Mutating an antibody Fv against a Bradyrhizobium DUF2188 domain-containing protein

Target, the DUF2188 domain-containing protein: MTNASDAPPPGWLFKVENHEGDPFARYIAARIADVDEATEAVREVVEEKIVTPDRNLNKVEVEGMQPGEVRPYNV

Starting Fv, numbered sequentially along its heavy (H:) and light (L:) chains: VH: EVQLLQSGAELVRPGALVKLSCKASGFDTKKYYIHWVKQRPEQGLEWFGWISFRFLSTIYDPKFQGKASITADTSSNTAYLQLSSLTSEDTAVYYCAGSKIDDDVLDYWGQGTSVTVSS VL: DVLMTQTPLSLPVSLGDQASISCRSSQSLVHEDTPSQLEWYLQKPGQSPKLLIYKVSNRKSGVPDRFSGSGSGTDFTLKISRVEAEDLGVYYCFQNFYAPYTFGGGTKLEIK

Folding the sequences together gives this model.
Amino acid sequence: MTNASDAPPPGWLFKVENHEGDPFARYIAARIADVDEATEAVREVVEEKIVTPDRNLNKVEVEGMQPGEVRPYNV
Amino acid sequence: EVQLLQSGAELVRPGALVKLSCKASGFDTKKYYIHWVKQRPEQGLEWFGWISFRFLSTIYDPKFQGKASITADTSSNTAYLQLSSLTSEDTAVYYCAGSKIDDDVLDYWGQGTSVTVSS
Amino acid sequence: DVLMTQTPLSLPVSLGDQASISCRSSQSLVHEDTPSQLEWYLQKPGQSPKLLIYKVSNRKSGVPDRFSGSGSGTDFTLKISRVEAEDLGVYYCFQNFYAPYTFGGGTKLEIK
Repeated sequence: MTNASDAPPPGWLFKVENHEGDPFARYIAARIADVDEATEAVREVVEEKIVTPDRNLNKVEVEGMQPGEVRPYNV
Repeated sequence: EVQLLQSGAELVRPGALVKLSCKASGFDTKKYYIHWVKQRPEQGLEWFGWISFRFLSTIYDPKFQGKASITADTSSNTAYLQLSSLTSEDTAVYYCAGSKIDDDVLDYWGQGTSVTVSS
Repeated sequence: DVLMTQTPLSLPVSLGDQASISCRSSQSLVHEDTPSQLEWYLQKPGQSPKLLIYKVSNRKSGVPDRFSGSGSGTDFTLKISRVEAEDLGVYYCFQNFYAPYTFGGGTKLEIK
């Protein structure tokens, strides 16, 4: 649910680990506003890994992504 | 297991256009990206873009925009590289390489396609 | 673009020697607590490149333990503890975090 003061974010950044405390965690960007939907989208592509929301993505960070896209996070 | 088979060598004239292919087998389109890497004769490796099969989205090195067009056909698990307005600077071996979305290493490489632009 | 500078450009060795190859990035590969996205590839003559090391220090399955990677920030090193003939070729470092992704210029490991 959204309201005028809490507009949904353009996307989410996720930490992806093979196990808790994985020093080689990978980060994945999702251009999906709802965190639960974004989490499921990431889980579909990482198979049996730990997926944890990290932070919101801003408009610039999702530029060039398609709506609904997940991709490796890079700058 | 992912395997990448690239199309055969090309001998083309300056100004022409060529389309190269990279067919993936053992490839789950939800999980893998295809990257393209250029290597001019006796030179190093130069990454210039990737494509997501699932989303058909691309990232290009800006130096290759307008020169290279990366596309894919999910029904045949094939990525394509189109090079336009060819010059001698485009003479190179072009590799495709596959990576998983979640570890982003170039784990699988095609055998390379030699493109020779002769005047 | 992140510039990846490798030294030396050519590294002549005798079989059994230790070899050390340096890679320096023009900006830090550490960002928002993400692990460094630094890889090493070997290209043998007439072959496609092959992944050796990923995320600085992780050996790809099947890569002998005489290969090791280390480093952080902007300075990275690949070491080969006892060079064998099958190790000869050109080694490339690669960063895949800042777009466009960039390779180092390569280090040719060759017999003296």

All structures and binding effects described here were computed, not observed.

1. The binder was changed by putting aspartate in place of H:Tyr33, in CDR-H1. What followed for predicted binding was severe impairment. Among the target's residues (written without a prefix), the tyrosine had hydrogen-bonded to the Val70 backbone and rested against Arg71 and Pro72. Aspartate held no lasting contact, and H:Ile101 also lost Arg71 and Pro72. A short, charged side chain probably suited this patch poorly.

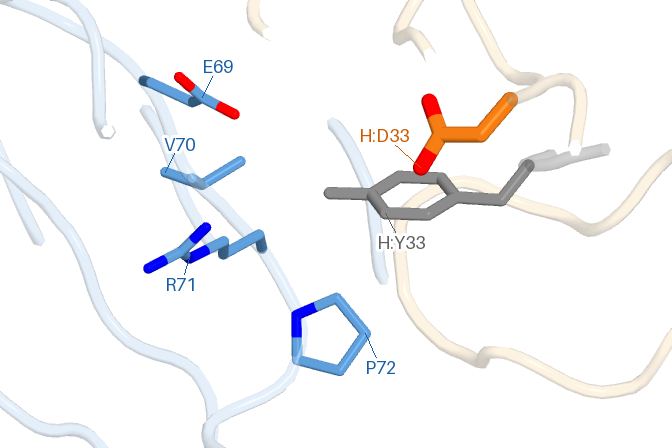
Aspartate in place of H:Tyr33 near Val70, Arg71 and Pro72, with the old side chain gray, the new orange and target residues blue. Each close-up shows one of several predicted models, with close polar atoms joined by dashes; the discussion ignores those that don't recur across predictions.

2. Aspartate in place of H:Tyr33, with histidine in place of L:Phe97 in CDR-L3, made predicted binding far weaker. The phenylalanine had lain against Tyr73 and Val75, but this candidate could not be placed reliably on the target. Aspartate alone had been very costly, so the histidine could not be judged.

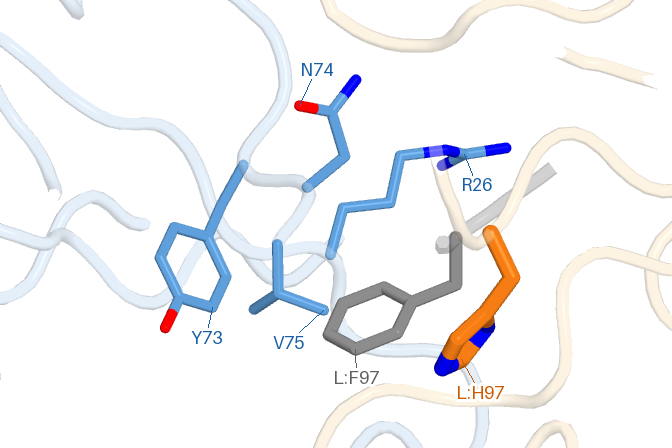
Histidine in place of L:Phe97, with Tyr73, Asn74 and Val75.

3. Alanine in place of L:Pro35, with leucine in place of L:Phe97, was worth a look because it improved predicted binding. In CDR-L1, alanine kept Phe24, gave up Ala25 and formed a backbone hydrogen bond with Pro23, plausibly using the amide hydrogen that proline lacks. Leucine lost Tyr73 but still touched Val75 and bonded to its backbone. Neither mutation could be credited alone, and both entered the parent sequence.

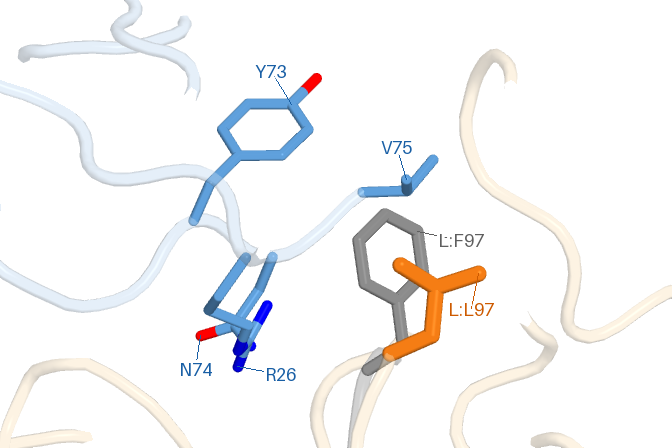
Leucine in place of L:Phe97, with Tyr73, Asn74 and Val75.

4. The binder received phenylalanine in place of H:Tyr33 and arginine in place of H:Ser52, in CDR-H2. The predicted result was severe impairment, with no trustworthy binding geometry. Phenylalanine lacked the hydroxyl that had reached Val70, while bulky arginine replaced a serine with no steady contact. Crowding was one possible cause, but the effects could not be separated.

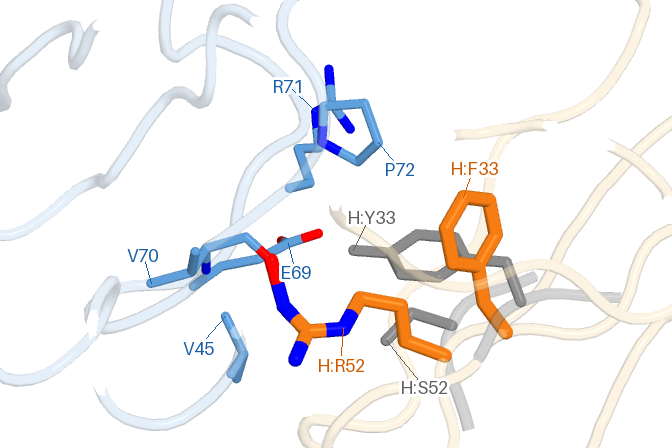
Phenylalanine in place of H:Tyr33 and arginine in place of H:Ser52, with Glu69, Val70, Arg71 and Pro72.

5. Arginine in place of L:Gln37, in CDR-L1, made predicted binding essentially no different. It still touched Arg26, but exchanged glutamine's hydrogen bond for a close approach of like charges. Contacts gained elsewhere, including H:Phe55 with Val70, may have compensated. The parent sequence kept glutamine.

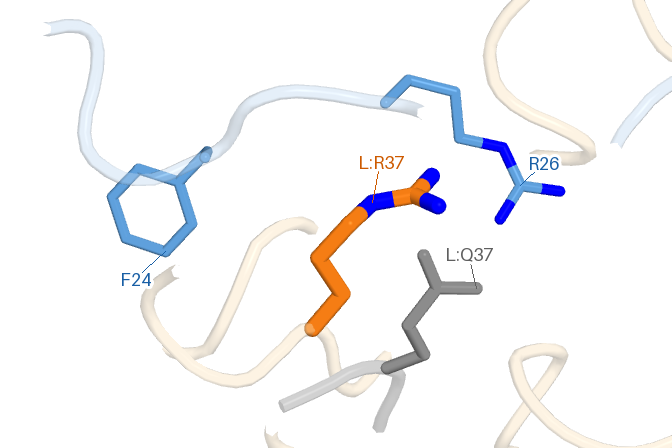
Arginine in place of L:Gln37, with Phe24 and Arg26.

6. Tyrosine in place of L:Lys55 (CDR-L2), with glutamate in place of L:Asn96 (CDR-L3), merited a look because it impaired predicted binding. Tyrosine kept Phe24 and hydrogen-bonded to Arg26, and glutamate turned a backbone bond to Arg26 into a salt bridge. However, the lysine's bond to the Ala25 backbone and L:Gln37's bond to Arg26 disappeared. Burying a new charge may have cost more than it returned, and the pair was dropped.

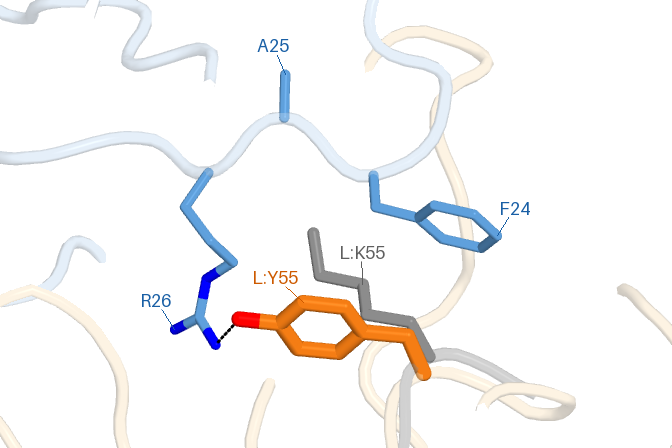
Tyrosine in place of L:Lys55, with Phe24, Ala25 and Arg26.

7. The binder was changed by putting isoleucine in place of H:Phe55, in CDR-H2. No net effect on binding was predicted. The ring had covered Gly68 and Glu69, whereas isoleucine reached only Glu69. Neighbouring H:Arg54 picked up the Gly68 backbone and Val70, perhaps making up the difference. Phenylalanine stayed.

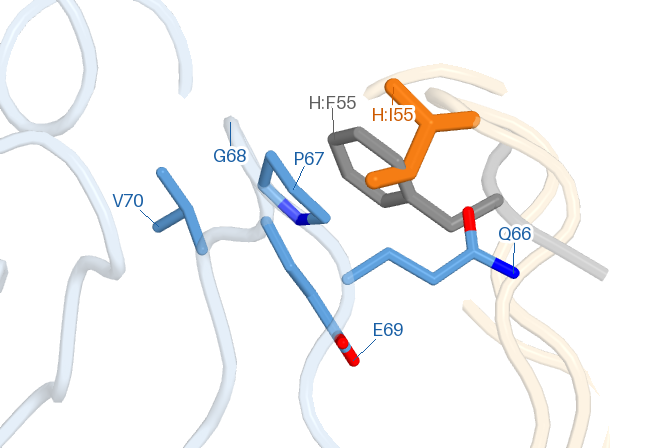
Isoleucine in place of H:Phe55, with Gly68, Glu69 and Val70.

8. Methionine in place of L:His31, in CDR-L1, left predicted binding about the same. Its flexible, nonpolar chain kept histidine's contacts with Tyr27 and Tyr73 but lost Val75, while L:Ala99 regained a backbone bond with Val75. A ring seemed dispensable here, though the mutation was not adopted.

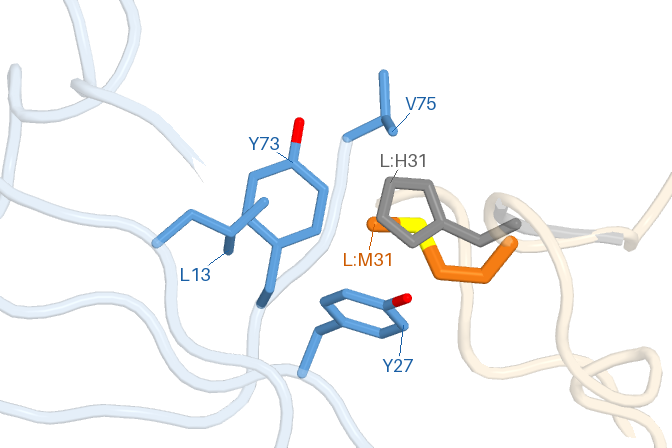
Methionine in place of L:His31, with Tyr27, Tyr73 and Val75.

9. Tyrosine in place of L:His31, with leucine in place of L:Asn58 in CDR-L2, deserved attention because it improved predicted binding. Tyrosine retained Tyr27, Tyr73 and Val75 and extended to Leu13. Leucine met Phe24 as asparagine had, but offered that ring a nonpolar surface. Better hydrophobic contact at either site could explain the gain, and both mutations joined the parent sequence.

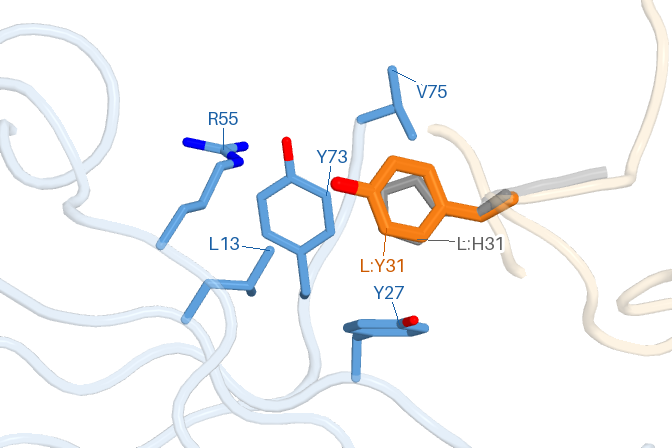
Tyrosine in place of L:His31, with Leu13, Tyr27, Tyr73 and Val75.

10. The binder received serine in place of H:Asp103, in CDR-H3, and tryptophan in place of L:Tyr31. What followed for modelled binding was impairment. Serine, like aspartate, only grazed Arg26. Tryptophan lost Leu13 despite its size, and L:Leu97 lost a backbone bond to Asn74. The wider ring may have fitted less well, although removing a negative charge near Arg26 could also have mattered. Neither mutation was kept.

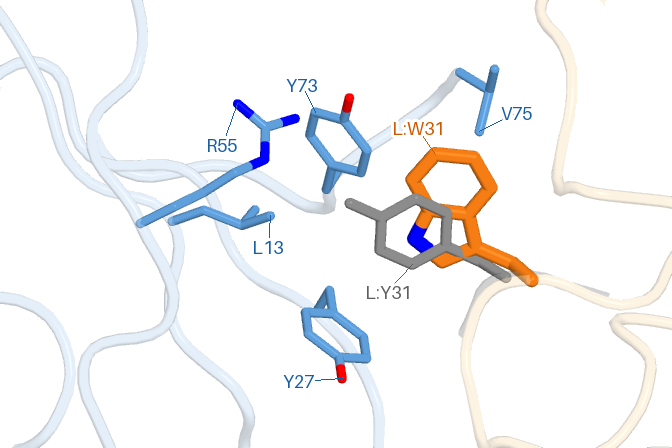
Tryptophan in place of L:Tyr31, with Leu13, Tyr27, Tyr73 and Val75.

11. Leucine in place of L:Ala99, in CDR-L3, made no real difference to predicted binding. It settled against Asn74, which alanine had scarcely reached, but nonpolar contact with a polar amide probably offered little. Alanine remained.

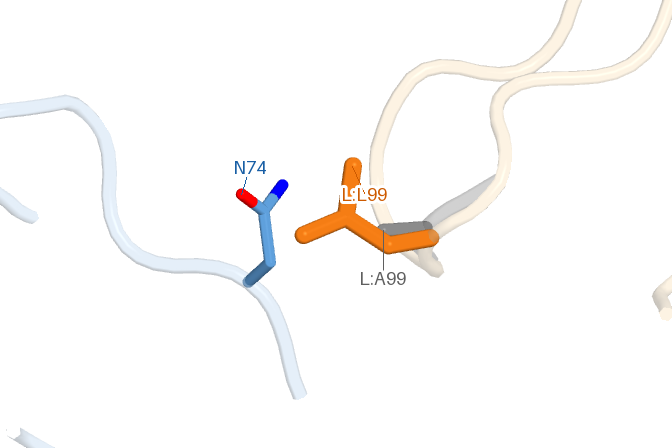
Leucine in place of L:Ala99, with Asn74.

12. Leucine in place of H:Arg54, with asparagine in place of H:Phe55, was worth a look because it impaired predicted binding. Arginine's salt bridge with Glu44, on the target's helix, gave way to a glancing contact with Val45. Asparagine kept only Glu69, as the tolerated isoleucine had. That cast suspicion on the lost salt bridge, without clearing asparagine's polarity. The parent sequence was unchanged.

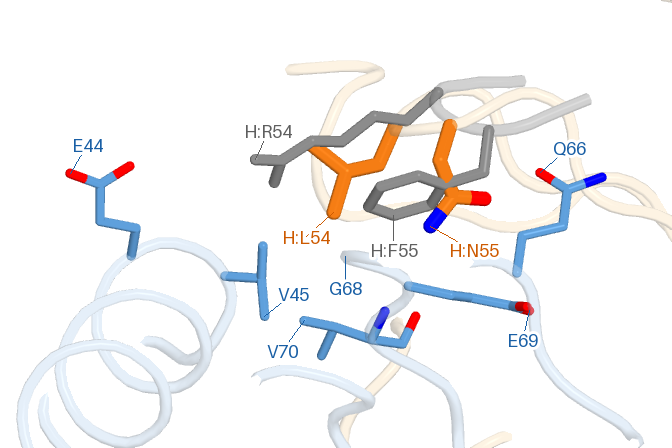
Leucine in place of H:Arg54 and asparagine in place of H:Phe55, with Glu44, Val45, Gly68 and Glu69.

13. CDR-H3 was changed by putting glutamate in place of H:Asp102 and isoleucine in place of H:Asp104. The predicted consequence was impairment. Glutamate preserved the Val46 contact and Lys49 salt bridge. Isoleucine still touched Pro72 but could not pair with Arg26, and nearby H:Tyr33 lost Val70 and Arg71. Depriving Arg26 of its acidic partner was a plausible cause, and the pair was discarded.

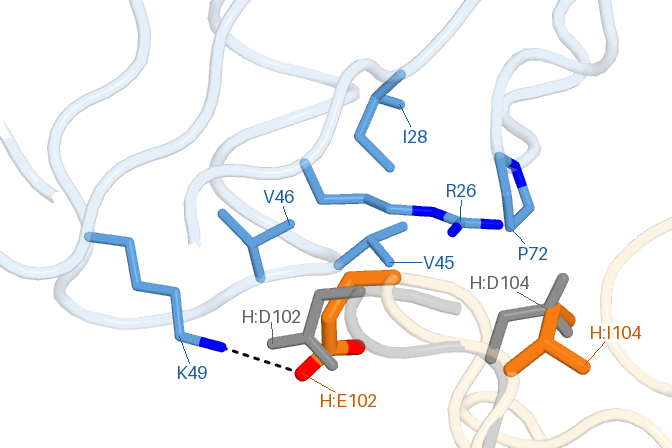
Glutamate in place of H:Asp102 and isoleucine in place of H:Asp104, with Arg26, Val46, Lys49 and Pro72.

14. Leucine in place of H:Tyr33 made predicted binding stronger. It kept Pro72 but surrendered Arg71 and the Val70 hydrogen bond, while the Arg26 salt bridge passed from H:Asp104 to H:Asp102. These contacts did not readily explain the gain. Set beside aspartate's result, it suggested that nonpolar cover for Pro72 mattered more than the hydrogen bond. Leucine entered the parent sequence.

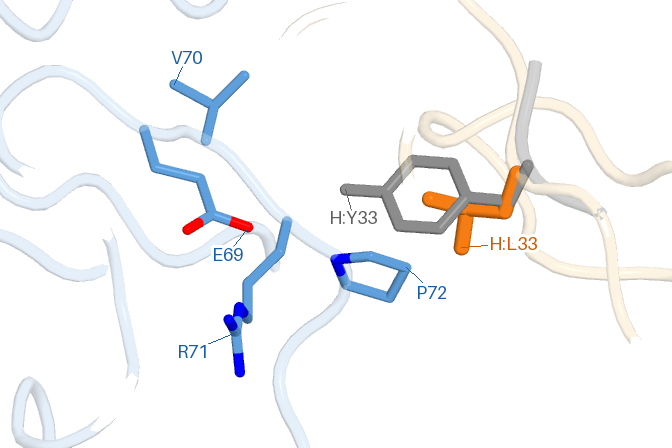
Leucine in place of H:Tyr33, with Val70, Arg71 and Pro72.

15. Tyrosine in place of H:Arg54, with glycine in place of H:Ile101 in CDR-H3, merited a look because it greatly impaired predicted binding. Tyrosine lost the Glu44 salt bridge and found no stable substitute. Isoleucine had filled the space among Val45, Arg71 and Pro72, which glycine merely brushed. A cavity and a looser loop probably compounded the lost charge pair, and neither mutation was retained.

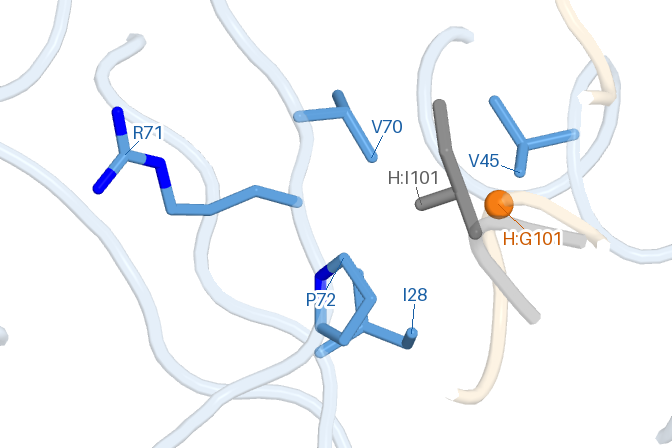
Glycine in place of H:Ile101, with Ile28, Val45, Arg71 and Pro72.

16. The binder was changed by putting tryptophan in place of H:Phe55. No net effect on binding was predicted. The larger ring kept Gly68, Glu69 and Val70, reached Gln66 and hydrogen-bonded to the Gly68 backbone. As with isoleucine, the extent of contact here seemed to matter little. Phenylalanine stayed.

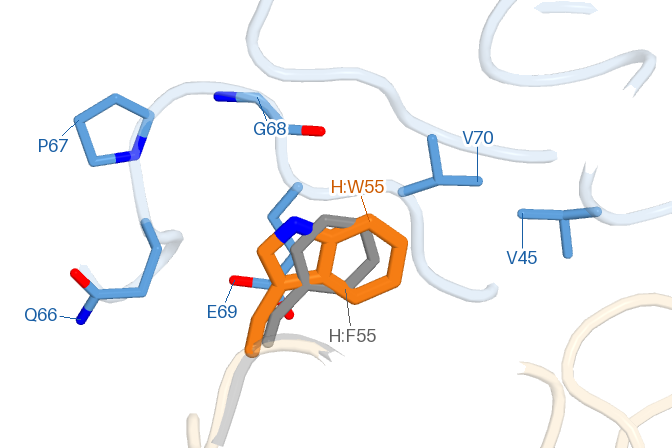
Tryptophan in place of H:Phe55, with Gln66, Gly68, Glu69 and Val70.

17. Asparagine in place of L:Tyr98, with valine in place of L:Tyr101, left predicted binding about the same. These CDR-L3 positions largely let go of Val75 and Asn74, respectively, and L:Tyr101's hydrogen bond vanished. New backbone bonds, from L:Ala99 to Val75 and H:Asp102 to Arg26, may have compensated. Both tyrosines were retained.

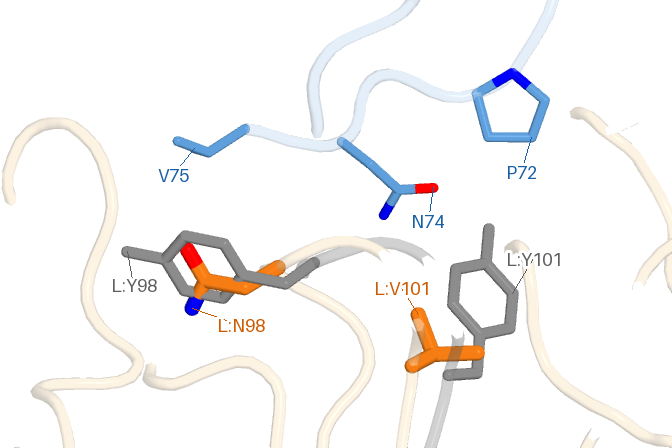
Asparagine in place of L:Tyr98 and valine in place of L:Tyr101, with Asn74 and Val75.

Candidate 14 was the best overall, carrying H:Leu33, L:Tyr31, L:Ala35, L:Leu58 and L:Leu97. Its interface was modelled with confidence, and it was predicted to bind far better than the starting Fv.

Final sequence: VH: EVQLLQSGAELVRPGALVKLSCKASGFDTKKYLIHWVKQRPEQGLEWFGWISFRFLSTIYDPKFQGKASITADTSSNTAYLQLSSLTSEDTAVYYCAGSKIDDDVLDYWGQGTSVTVSS VL: DVLMTQTPLSLPVSLGDQASISCRSSQSLVYEDTASQLEWYLQKPGQSPKLLIYKVSLRKSGVPDRFSGSGSGTDFTLKISRVEAEDLGVYYCFQNLYAPYTFGGGTKLEIK

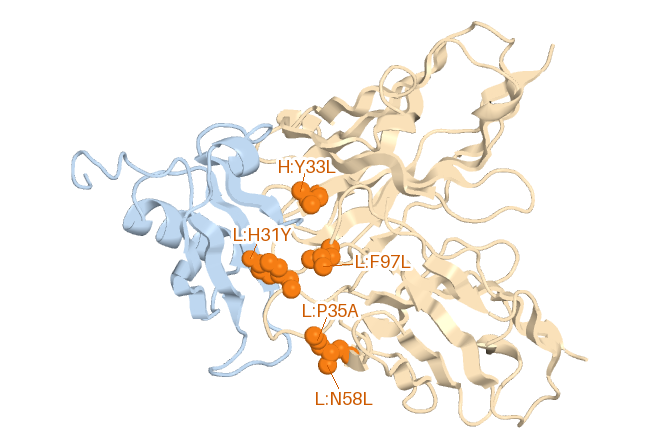
The whole final complex, with the target pale blue, the binder pale orange and side chains that differ from the start as orange spheres.

On the heavy chain, the predictions favored nonpolar side chains around the target's Pro72: leucine at H:33, and isoleucine at H:101 reaching Val45 and Arg71. They also favored keeping complementary charges, with H:Arg54 facing Glu44 and CDR-H3 aspartates serving Arg26 and Lys49. On the light chain, they favored tyrosine at L:31 among Leu13, Tyr27, Tyr73 and Val75, alanine at L:35 and leucine at L:58 beside Phe24, and leucine at L:97 with its backbone bonded to Asn74 and Val75. Apart from H:33, these preferences rested on paired mutations.

The predictions argued most directly against aspartate at H:33. They also disfavored the combinations that emptied H:101, enlarged H:52, removed the charge at H:54 or H:104, put tryptophan at L:31, or replaced L:Lys55 and L:Asn96. Extra bulk at H:55 or L:99 added contacts without improving predicted binding.